The target was the Zona occludens toxin N-terminal domain-containing protein from Eubacteriaceae.

Target sequence: MISLICGENGTGKTKKIIEFANNALKTSKGQIVFIDIRGNSFSNLNREIRFINVKEFSVKGREKFLGFIKGLVAENYDIDKIYVDNLLDITNSTIYDLELIFQDLKEIEDKYQVHFVFSINCNREYLRDFIEENIVSII

Starting nanobody (VHH), numbered sequentially along the chain: QVQLVESGGGLVRTGGSLRLSCAASGSILSILATKWYRQAPGLQREWIATIQSDGSVNYASSVEGRFTGSRENEETVYLYLNNLEPEDTAVYYCEVVDLMDLSSYWGQGTQVTVSS

Structure prediction before any mutation:
Amino acid sequence: MISLICGENGTGKTKKIIEFANNALKTSKGQIVFIDIRGNSFSNLNREIRFINVKEFSVKGREKFLGFIKGLVAENYDIDKIYVDNLLDITNSTIYDLELIFQDLKEIEDKYQVHFVFSINCNREYLRDFIEENIVSII
Amino acid sequence: QVQLVESGGGLVRTGGSLRLSCAASGSILSILATKWYRQAPGLQREWIATIQSDGSVNYASSVEGRFTGSRENEETVYLYLNNLEPEDTAVYYCEVVDLMDLSSYWGQGTQVTVSS
Repeated sequence: MISLICGENGTGKTKKIIEFANNALKTSKGQIVFIDIRGNSFSNLNREIRFINVKEFSVKGREKFLGFIKGLVAENYDIDKIYVDNLLDITNSTIYDLELIFQDLKEIEDKYQVHFVFSINCNREYLRDFIEENIVSII
Repeated sequence: QVQLVESGGGLVRTGGSLRLSCAASGSILSILATKWYRQAPGLQREWIATIQSDGSVNYASSVEGRFTGSRENEETVYLYLNNLEPEDTAVYYCEVVDLMDLSSYWGQGTQVTVSS
């Protein structure tokens, strides 16, 4: 199941998702991948984590992101967990678009046994049930 | 080696109340969140509530106002089911999410049956 870390800008979401990624190394059964678009997470990640700045590949928007993820997991079956900071920014989406994105990603999770962890900017007042059911932390 | 035990289920009449509990045992975990689900016969599992480590609770719209979640301590949470209706008949499950790596652990479920 997709795990969401939700909070408003400036609440420490990036620090939290980095912390989760670093902690997962101790128990992971495979490789851990961390994806962002801003590139500022690298210095705080353990070097055993595969860091990808998708800006270097011009990956922005939902279709490019989904294609990138499919290519990544198809090439490397050893991936256990994929952390993505600022998912809505990378996919150029609003919170209302997430249902479609999650449909595709849940299929990938099931097929490749990968766990997705995302940070999103969110307003708690307007969250839908499917988003709330995936939330594991509100910052 | 983490085990989750749900309890408190049973048979109640429409309008009745129950208190479910979810207790983690075995290894000591740092728990990020405990989540409640239910599954009625022939239906897909439905998310009901998430109780975070700080005790804050988010509810599914289908149960908001009738169900109340609370955290007693790091290992134990409750779900208070009020104003029960026959449509609430299901097996109720808890899931614990580990703080360190977000791994999930599931209980075996407790049956809730609401009669007319």

All structures were computed rather than measured, as was every judgment of whether a mutation strengthened, weakened or preserved binding.

## Trial 1: M100Y

M100Y was predicted to make the binder neither appreciably tighter nor looser than the reference, the best design so far, which here was the starting nanobody. M100, in CDR3, lay against N23 on a target helix, and tyrosine did the same. The aromatic ring found no additional partner, and the mutation was not kept.

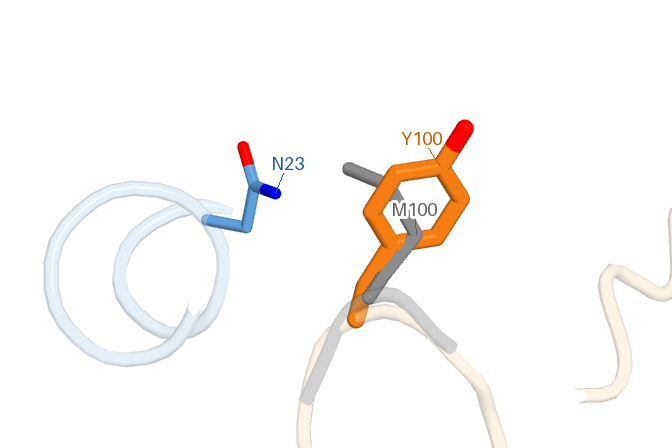
M100Y beside target N23, with the old side chain in gray, the new one in orange and target residues in blue. Throughout, dashed lines are the polar contacts of just the one model drawn; the text counts only contacts that most of the models share.

## Trial 2: S53N + V97I + M100Q + L102Q

Following S53N + V97I + M100Q + L102Q, the modelled complex was more stable, and this variant became the reference.

In CDR3, Q102 gave up the leucine's contact with target V136 but stayed against target F20 and V117. It added a hydrogen bond to target Y83 and a backbone hydrogen bond with target H115. Glutamine can suit such a site because its methylene groups pack while its amide bonds to a polar neighbor. Binder Q100 reached target K26 as well as N23, I97 rested on target V136 as valine had, and the unchanged D101 gained packing against target K81. Position 53, in CDR2, had no lasting contact before or after. The new hydrogen bonds plausibly helped, but no single mutation could be credited.

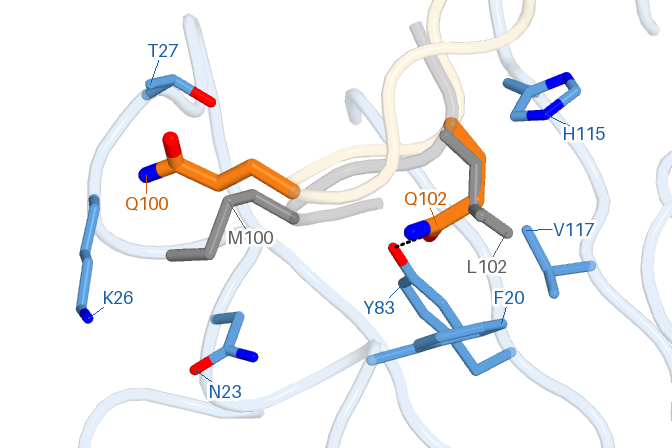
L102Q and M100Q with target F20, N23, K26, T27, Y83, H115 and V117.

## Trial 3: I97F

The binder bearing I97F was predicted to engage the target far less tightly than the reference. I97 had packed against V136 in a target loop, whereas the phenylalanine variant could not be placed reliably on the target. Since valine and isoleucine both fitted here, the ring may have been too bulky. I97 was retained.

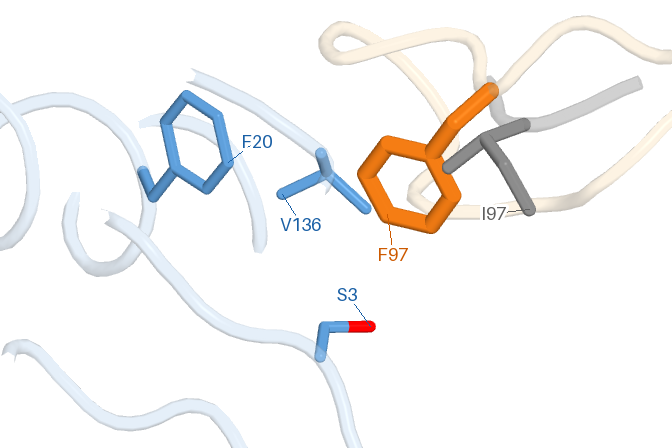
I97F with target S3, F20 and V136.

## Trial 4: I97T

Following I97T, the binder was expected to bind much less tightly, and the mutation was discarded. Its binding mode was uncertain as well. Threonine has nearly the shape of the original valine, with a hydroxyl in place of one methyl group. This suggested that the contact with target V136 needed a nonpolar side chain as well as a compact one.

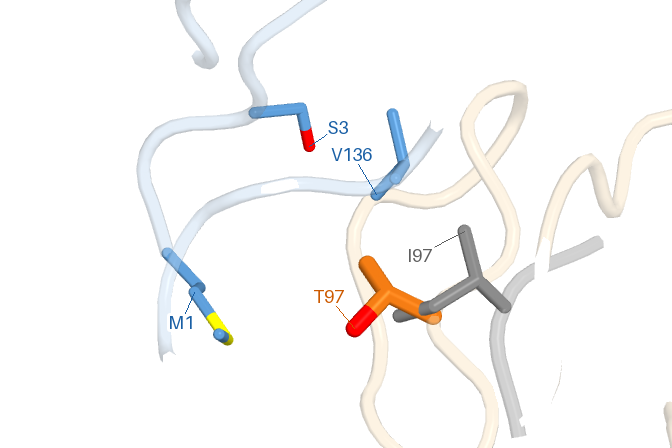
I97T with target M1, S3 and V136.

## Trial 5: L32R

L32R likely made the binder far looser than the reference. L32, in CDR1, had sat against target F20 and V136, and with arginine no dependable model of the complex emerged. A long, charged side chain was probably a poor match for those two hydrophobic residues, so the leucine stayed.

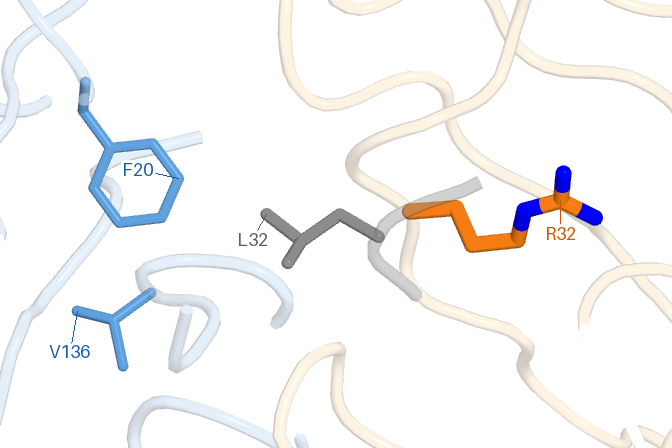
L32R with target F20 and V136.

## Trial 6: L32R + Y59R + Q100R + D101N

Following L32R + Y59R + Q100R + D101N, the complex was computed to be much less stable, with no trustworthy binding geometry. In the reference, binder Y59 only grazed target D129 and E132, and Q100 lay against target N23 and K26. Binder D101 packed against target A24 and K81, hydrogen-bonded to T27 and made a backbone hydrogen bond with K81.

All four mutations made the binder more positive, two of them near target lysines. However, L32R alone had already caused a large predicted loss, so little could be learned about the other three. None was kept.

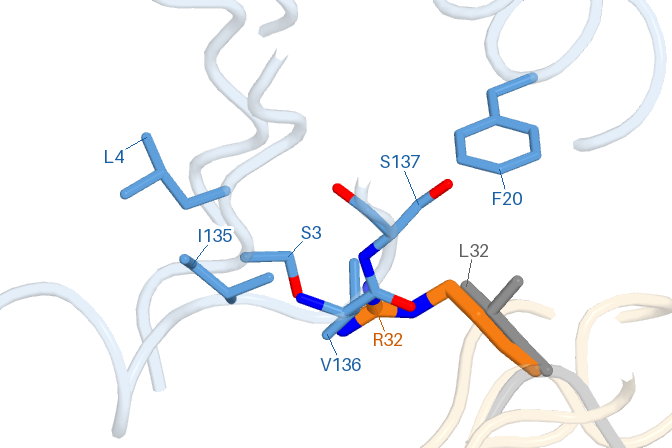
L32R, with the variant laid onto the earlier design's pose, among target S3, L4, F20, I135, V136 and S137.

## Trial 7: N58D

The binder bearing N58D was predicted to hold the target far less tightly than the reference, and its position on the target was left in doubt. N58, in CDR2, had only brushed target E132 and I138, so lost contacts hardly explained the drop. Repulsion between the new carboxylate and target E132 was one possible cause. The reference was unchanged.

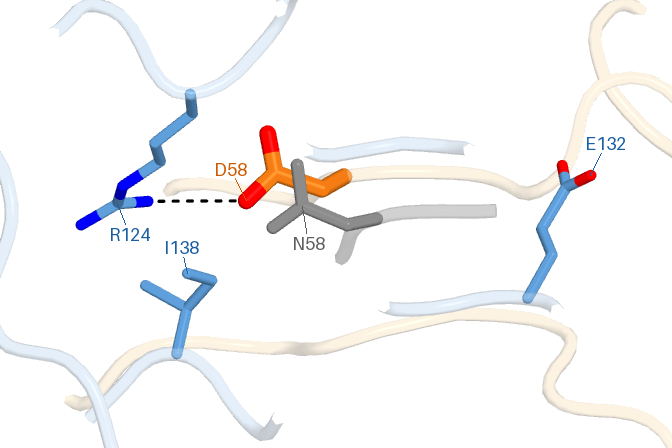
N58D with target R124, E132 and I138.

## Trial 8: Q52L

Following Q52L, the binder was expected to bind more tightly, and it became the reference. Q52, in CDR2, had hydrogen-bonded to the backbone of target I138. Leucine traded that bond for packing against target V136 and I138, and covering these nonpolar side chains was apparently worth more. Elsewhere, the binder's framework residue W47 gained contact with target D129 and binder N58 formed a hydrogen bond to target R124, while binder D101 lost its backbone bond with target K81.

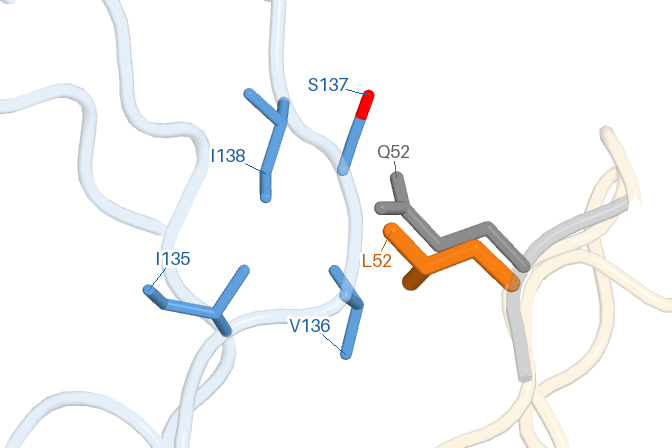
Q52L with target I135, V136, S137 and I138.

## Trial 9: N58L

N58L likely made the binder tighter than the reference, and it was carried forward. The asparagine's hydrogen bond to target R124 gave way to leucine packing against target I135. As at position 52, a polar contact was exchanged for a hydrophobic one on the target's C-terminal loop. An exposed hydrogen bond competes with water, which may be why the packing counted for more.

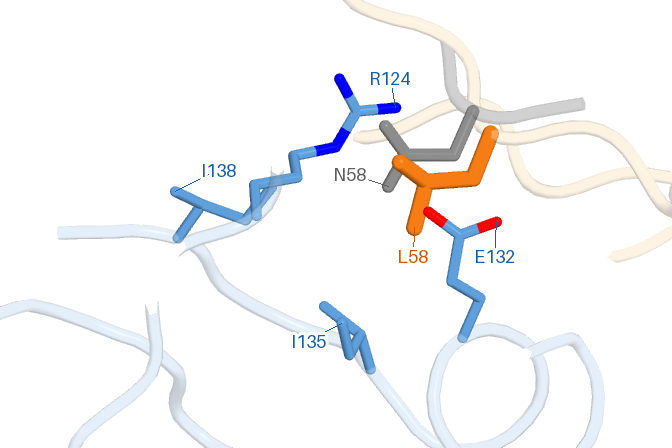
N58L with target R124, E132, I135 and I138.

## Trial 10: L58S

Following L58S, the modelled complex was less stable. Serine hydrogen-bonded to target E132 but no longer covered target I135. The new bond apparently did not make up for the lost packing, in line with the comparison between asparagine and leucine. L58 remained in the reference.

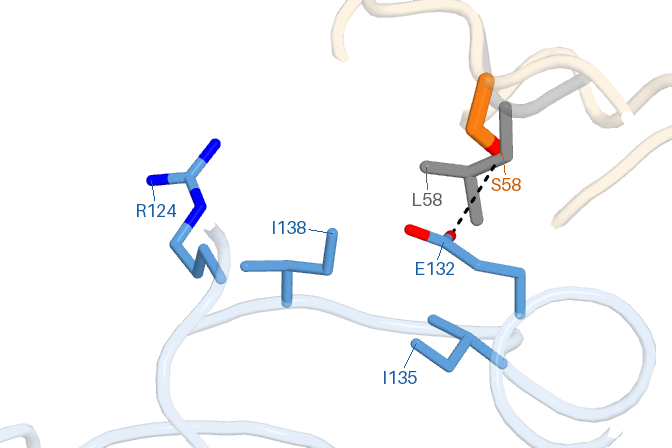
L58S with target R124, E132, I135 and I138.

## Trial 11: A33S + L52S + Q100L + D101T

The binder bearing A33S + L52S + Q100L + D101T was predicted to engage the target much less tightly than the reference, and no reliable arrangement of the complex was found. Binder A33, in CDR1, had packed against target V136, and L52 against target V136 and I138, so the two serines put hydroxyls where nonpolar contacts had been. D101T replaced the binder residue that touched target A24 and K81 and hydrogen-bonded to T27. Binder Q100 by then made only glancing contacts with the helix carrying target N23. The added polarity around target V136 was a plausible cause, but the effects could not be separated, and the set was dropped.

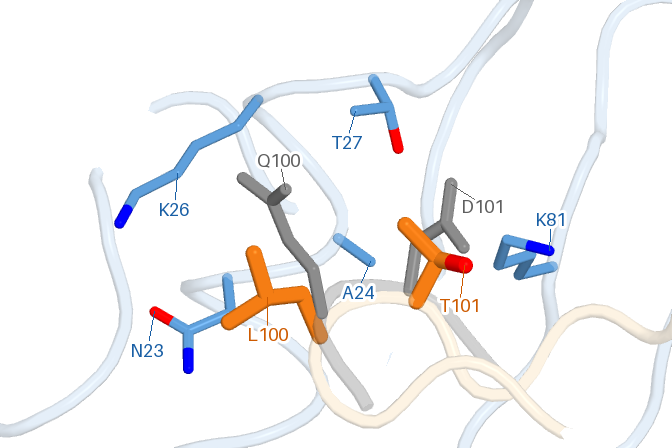
Q100L and D101T with target N23, A24, K26, T27 and K81.

## Trial 12: L52I + I97V + L99H + S103R

Following L52I + I97V + L99H + S103R, the binder was expected to bind far less tightly, and the reference stood. Binder I52 kept target V136 and I138 and added S137, V97 still met target V136, and H99 lay against target F20 as the leucine had. Binder R103 had no consistent partner where serine had grazed target K81, and binder D101 regained its backbone bond with that lysine. These contacts did not explain so large a loss, and showed that a variant could touch much the same residues yet fare very differently.

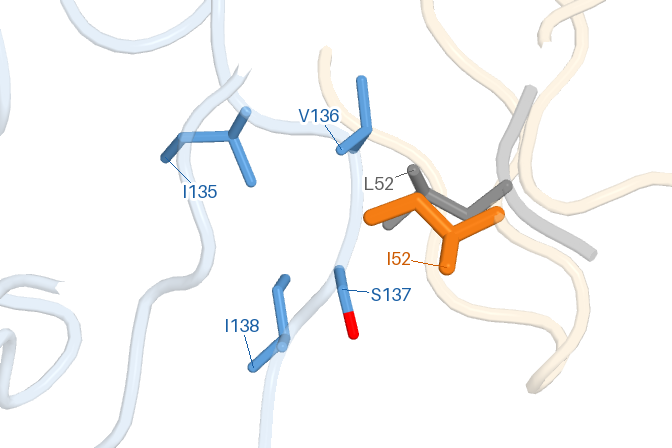
L52I with target I135, V136, S137 and I138.

## Trial 13: K35H + L52V + L99F + Q102F

K35H + L52V + L99F + Q102F likely made the binder much looser than the reference. The binder shifted on the target. Its K35, in CDR1, had hydrogen-bonded to the backbone of target E133, whereas H35 bonded to target S137, and the shorter V52 hardly reached the target. Binder F99 spread across target E19, F20 and N23. Binder F102 packed against target K81, Y83, H115, V117 and I139, but lacked the glutamine's contact with F20 and its hydrogen bond to Y83.

Binder L32 and A33 both left target V136, W47 exchanged target D129 for R128 and I131, and D54 formed a salt bridge with target R124. The new contacts apparently did not compensate for the displaced ones. No one mutation could be blamed, and none was kept.

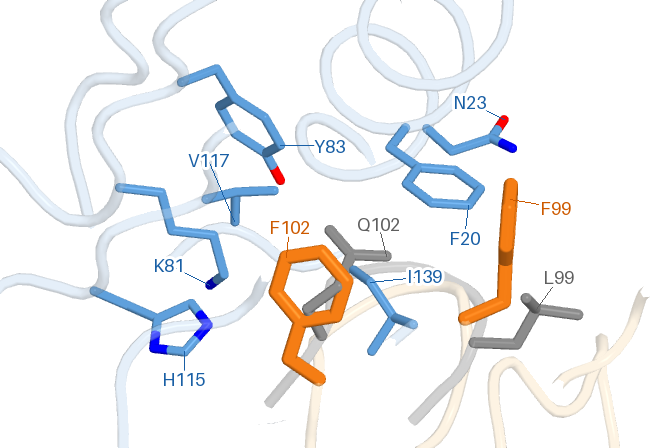
Q102F and L99F with target F20, N23, K81, Y83, H115, V117 and I139.

## Trial 14: D101G

Following D101G, the complex was computed to be far less stable, so D101 was retained. Glycine lost the aspartate's packing against target A24 and K81 and its hydrogen bond to target T27, making only a backbone bond with target S3. Although binder Q100 gained contact with target A24, Q102 lost both target F20 and its bond to Y83, and binder A33 came off target V136. The aspartate therefore seemed to help position CDR3, though glycine's flexibility may also have unsettled the loop.

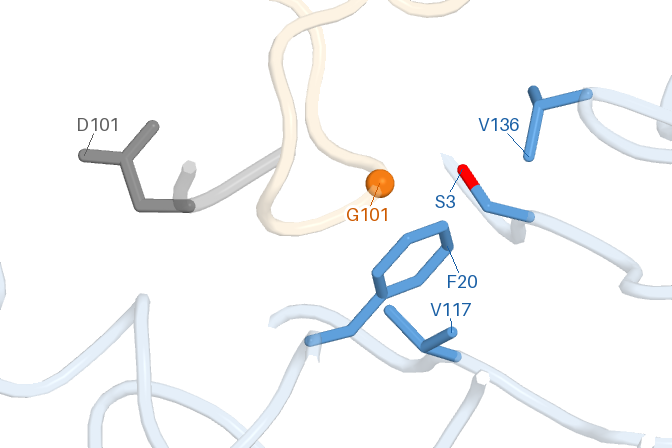
D101G, with the old binder laid onto the new pose, beside target S3, F20, V117 and V136.

## Trial 15: K35G

The binder bearing K35G was predicted to engage the target far less tightly than the reference and was set aside. The hydrogen bond to the backbone of target E133 disappeared, and the binder moved. Its L32 and A33 left target V136, L32 met target I139, and W47 exchanged target D129 for R128 and I131. The shift resembled that in trial 13, which had also replaced K35, suggesting that this lysine held the binder in register.

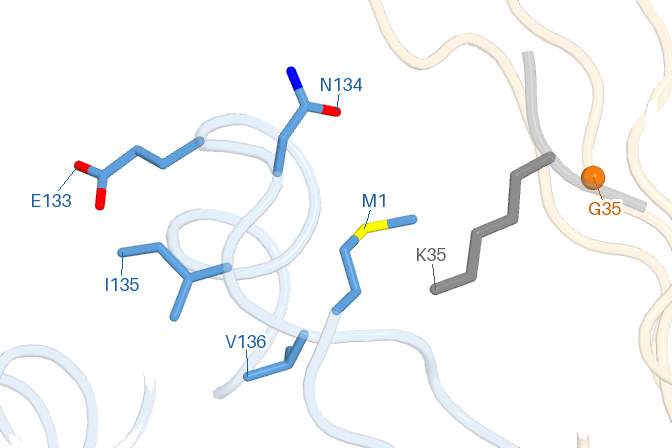
K35G with target M1, E133, N134, I135 and V136.

## Trial 16: L58Y

Following L58Y, the binder was expected to bind much less tightly. Tyrosine packed against target I131 instead of I135. The long, rigid ring presumably could not occupy the leucine's place, and the substitute contact appeared to be a poor exchange. L58 was kept.

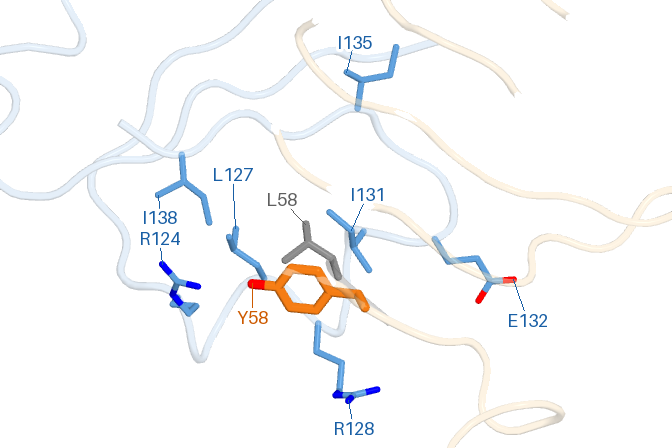
L58Y with target R124, L127, R128, I131, E132, I135 and I138.

## Trial 17: T50E

T50E likely made the binder far looser than the reference. T50, in CDR2, had only brushed target I135, and glutamate made similarly faint contact with target S137 and I138, but the whole binder was displaced. Its K35 switched from the backbone of target E133 to S137, and L32 and A33 lost target V136, while W47 picked up target I131 and A60 met target E132. A longer, charged side chain probably could not be accommodated beside the hydrophobic loop. The mutation was not adopted.

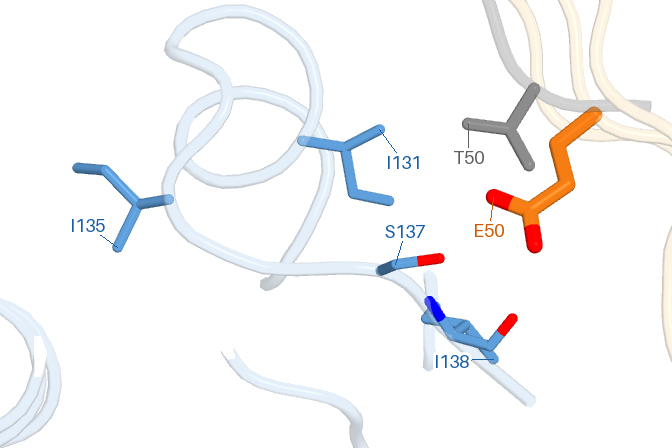
T50E with target I131, I135, S137 and I138.

## Trial 18: L58E

Following L58E, the complex was predicted to be much less stable, and the binder could not be positioned with confidence. Glutamate replaced the side chain that covered target I135 and, like aspartate earlier, brought a negative charge near target E132. Neither acid appeared to benefit from the nearby target R124. The reference kept its leucine.

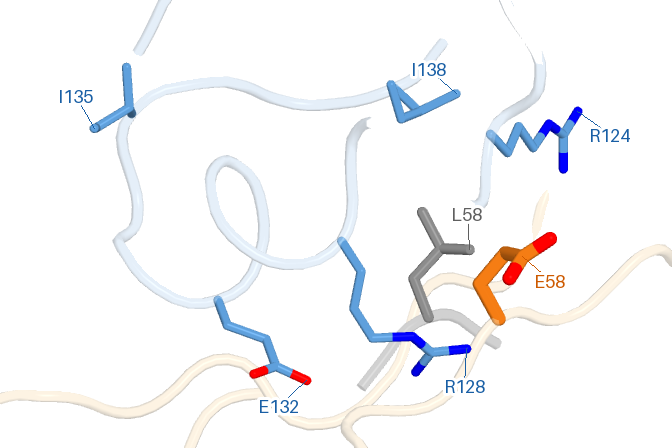
L58E with target R124, R128, E132, I135 and I138.

## The resulting design

The best design came from trial 9 and carried Q52L + S53N + N58L + V97I + M100Q + L102Q. It was predicted to bind far more tightly than the starting nanobody, with a confidently modelled interface.

Final sequence: QVQLVESGGGLVRTGGSLRLSCAASGSILSILATKWYRQAPGLQREWIATILNDGSVLYASSVEGRFTGSRENEETVYLYLNNLEPEDTAVYYCEVIDLQDQSSYWGQGTQVTVSS

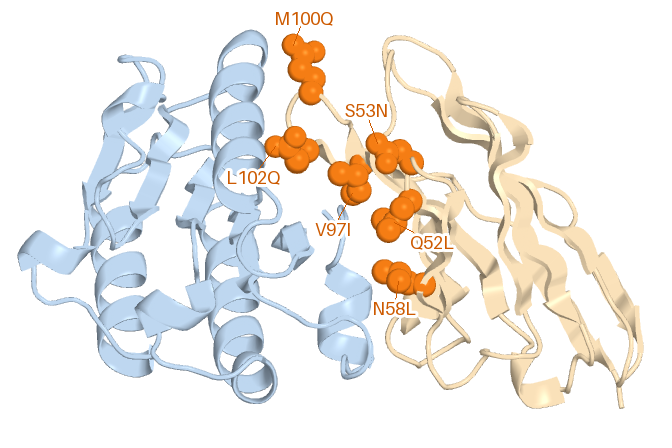
The whole final complex, with the target in pale blue, the binder in pale orange and side chains that differ from the start as orange spheres.

## What the predictions favored

The predictions favored aliphatic side chains over the hydrophobic surface formed by target F20, I135, V136 and I138. Binder L32, A33, L52 and I97 converged on target V136, with L32 and L99 against target F20, L52 against I138 and L58 against I135. Leucine at binder positions 52 and 58 gave the only predicted gains traceable to single mutations, each at the cost of a hydrogen bond. Fit mattered too: position 97 accepted valine or isoleucine but not phenylalanine or threonine, and leucine outdid every other residue tried at 58.

Around that surface, the models favored keeping specific polar contacts: binder K35 to the backbone of target E133, and D101 to target T27. Binder Q102 combined packing with a bond to target Y83, although its benefit was never isolated. The binder's framework contributed W47, against target D129, E132 and E133, and S61, hydrogen-bonded to target D129, but neither was varied. Binder position 100 tolerated methionine, tyrosine and glutamine.

The predictions argued against arginine at binder position 32, glutamate at 50, either acid at 58, aromatic rings at 58 or 97, and glycine at 35 or 101. Every variant that pulled binder L32 or A33 off target V136 was predicted to bind much more weakly, whatever contacts it gained elsewhere.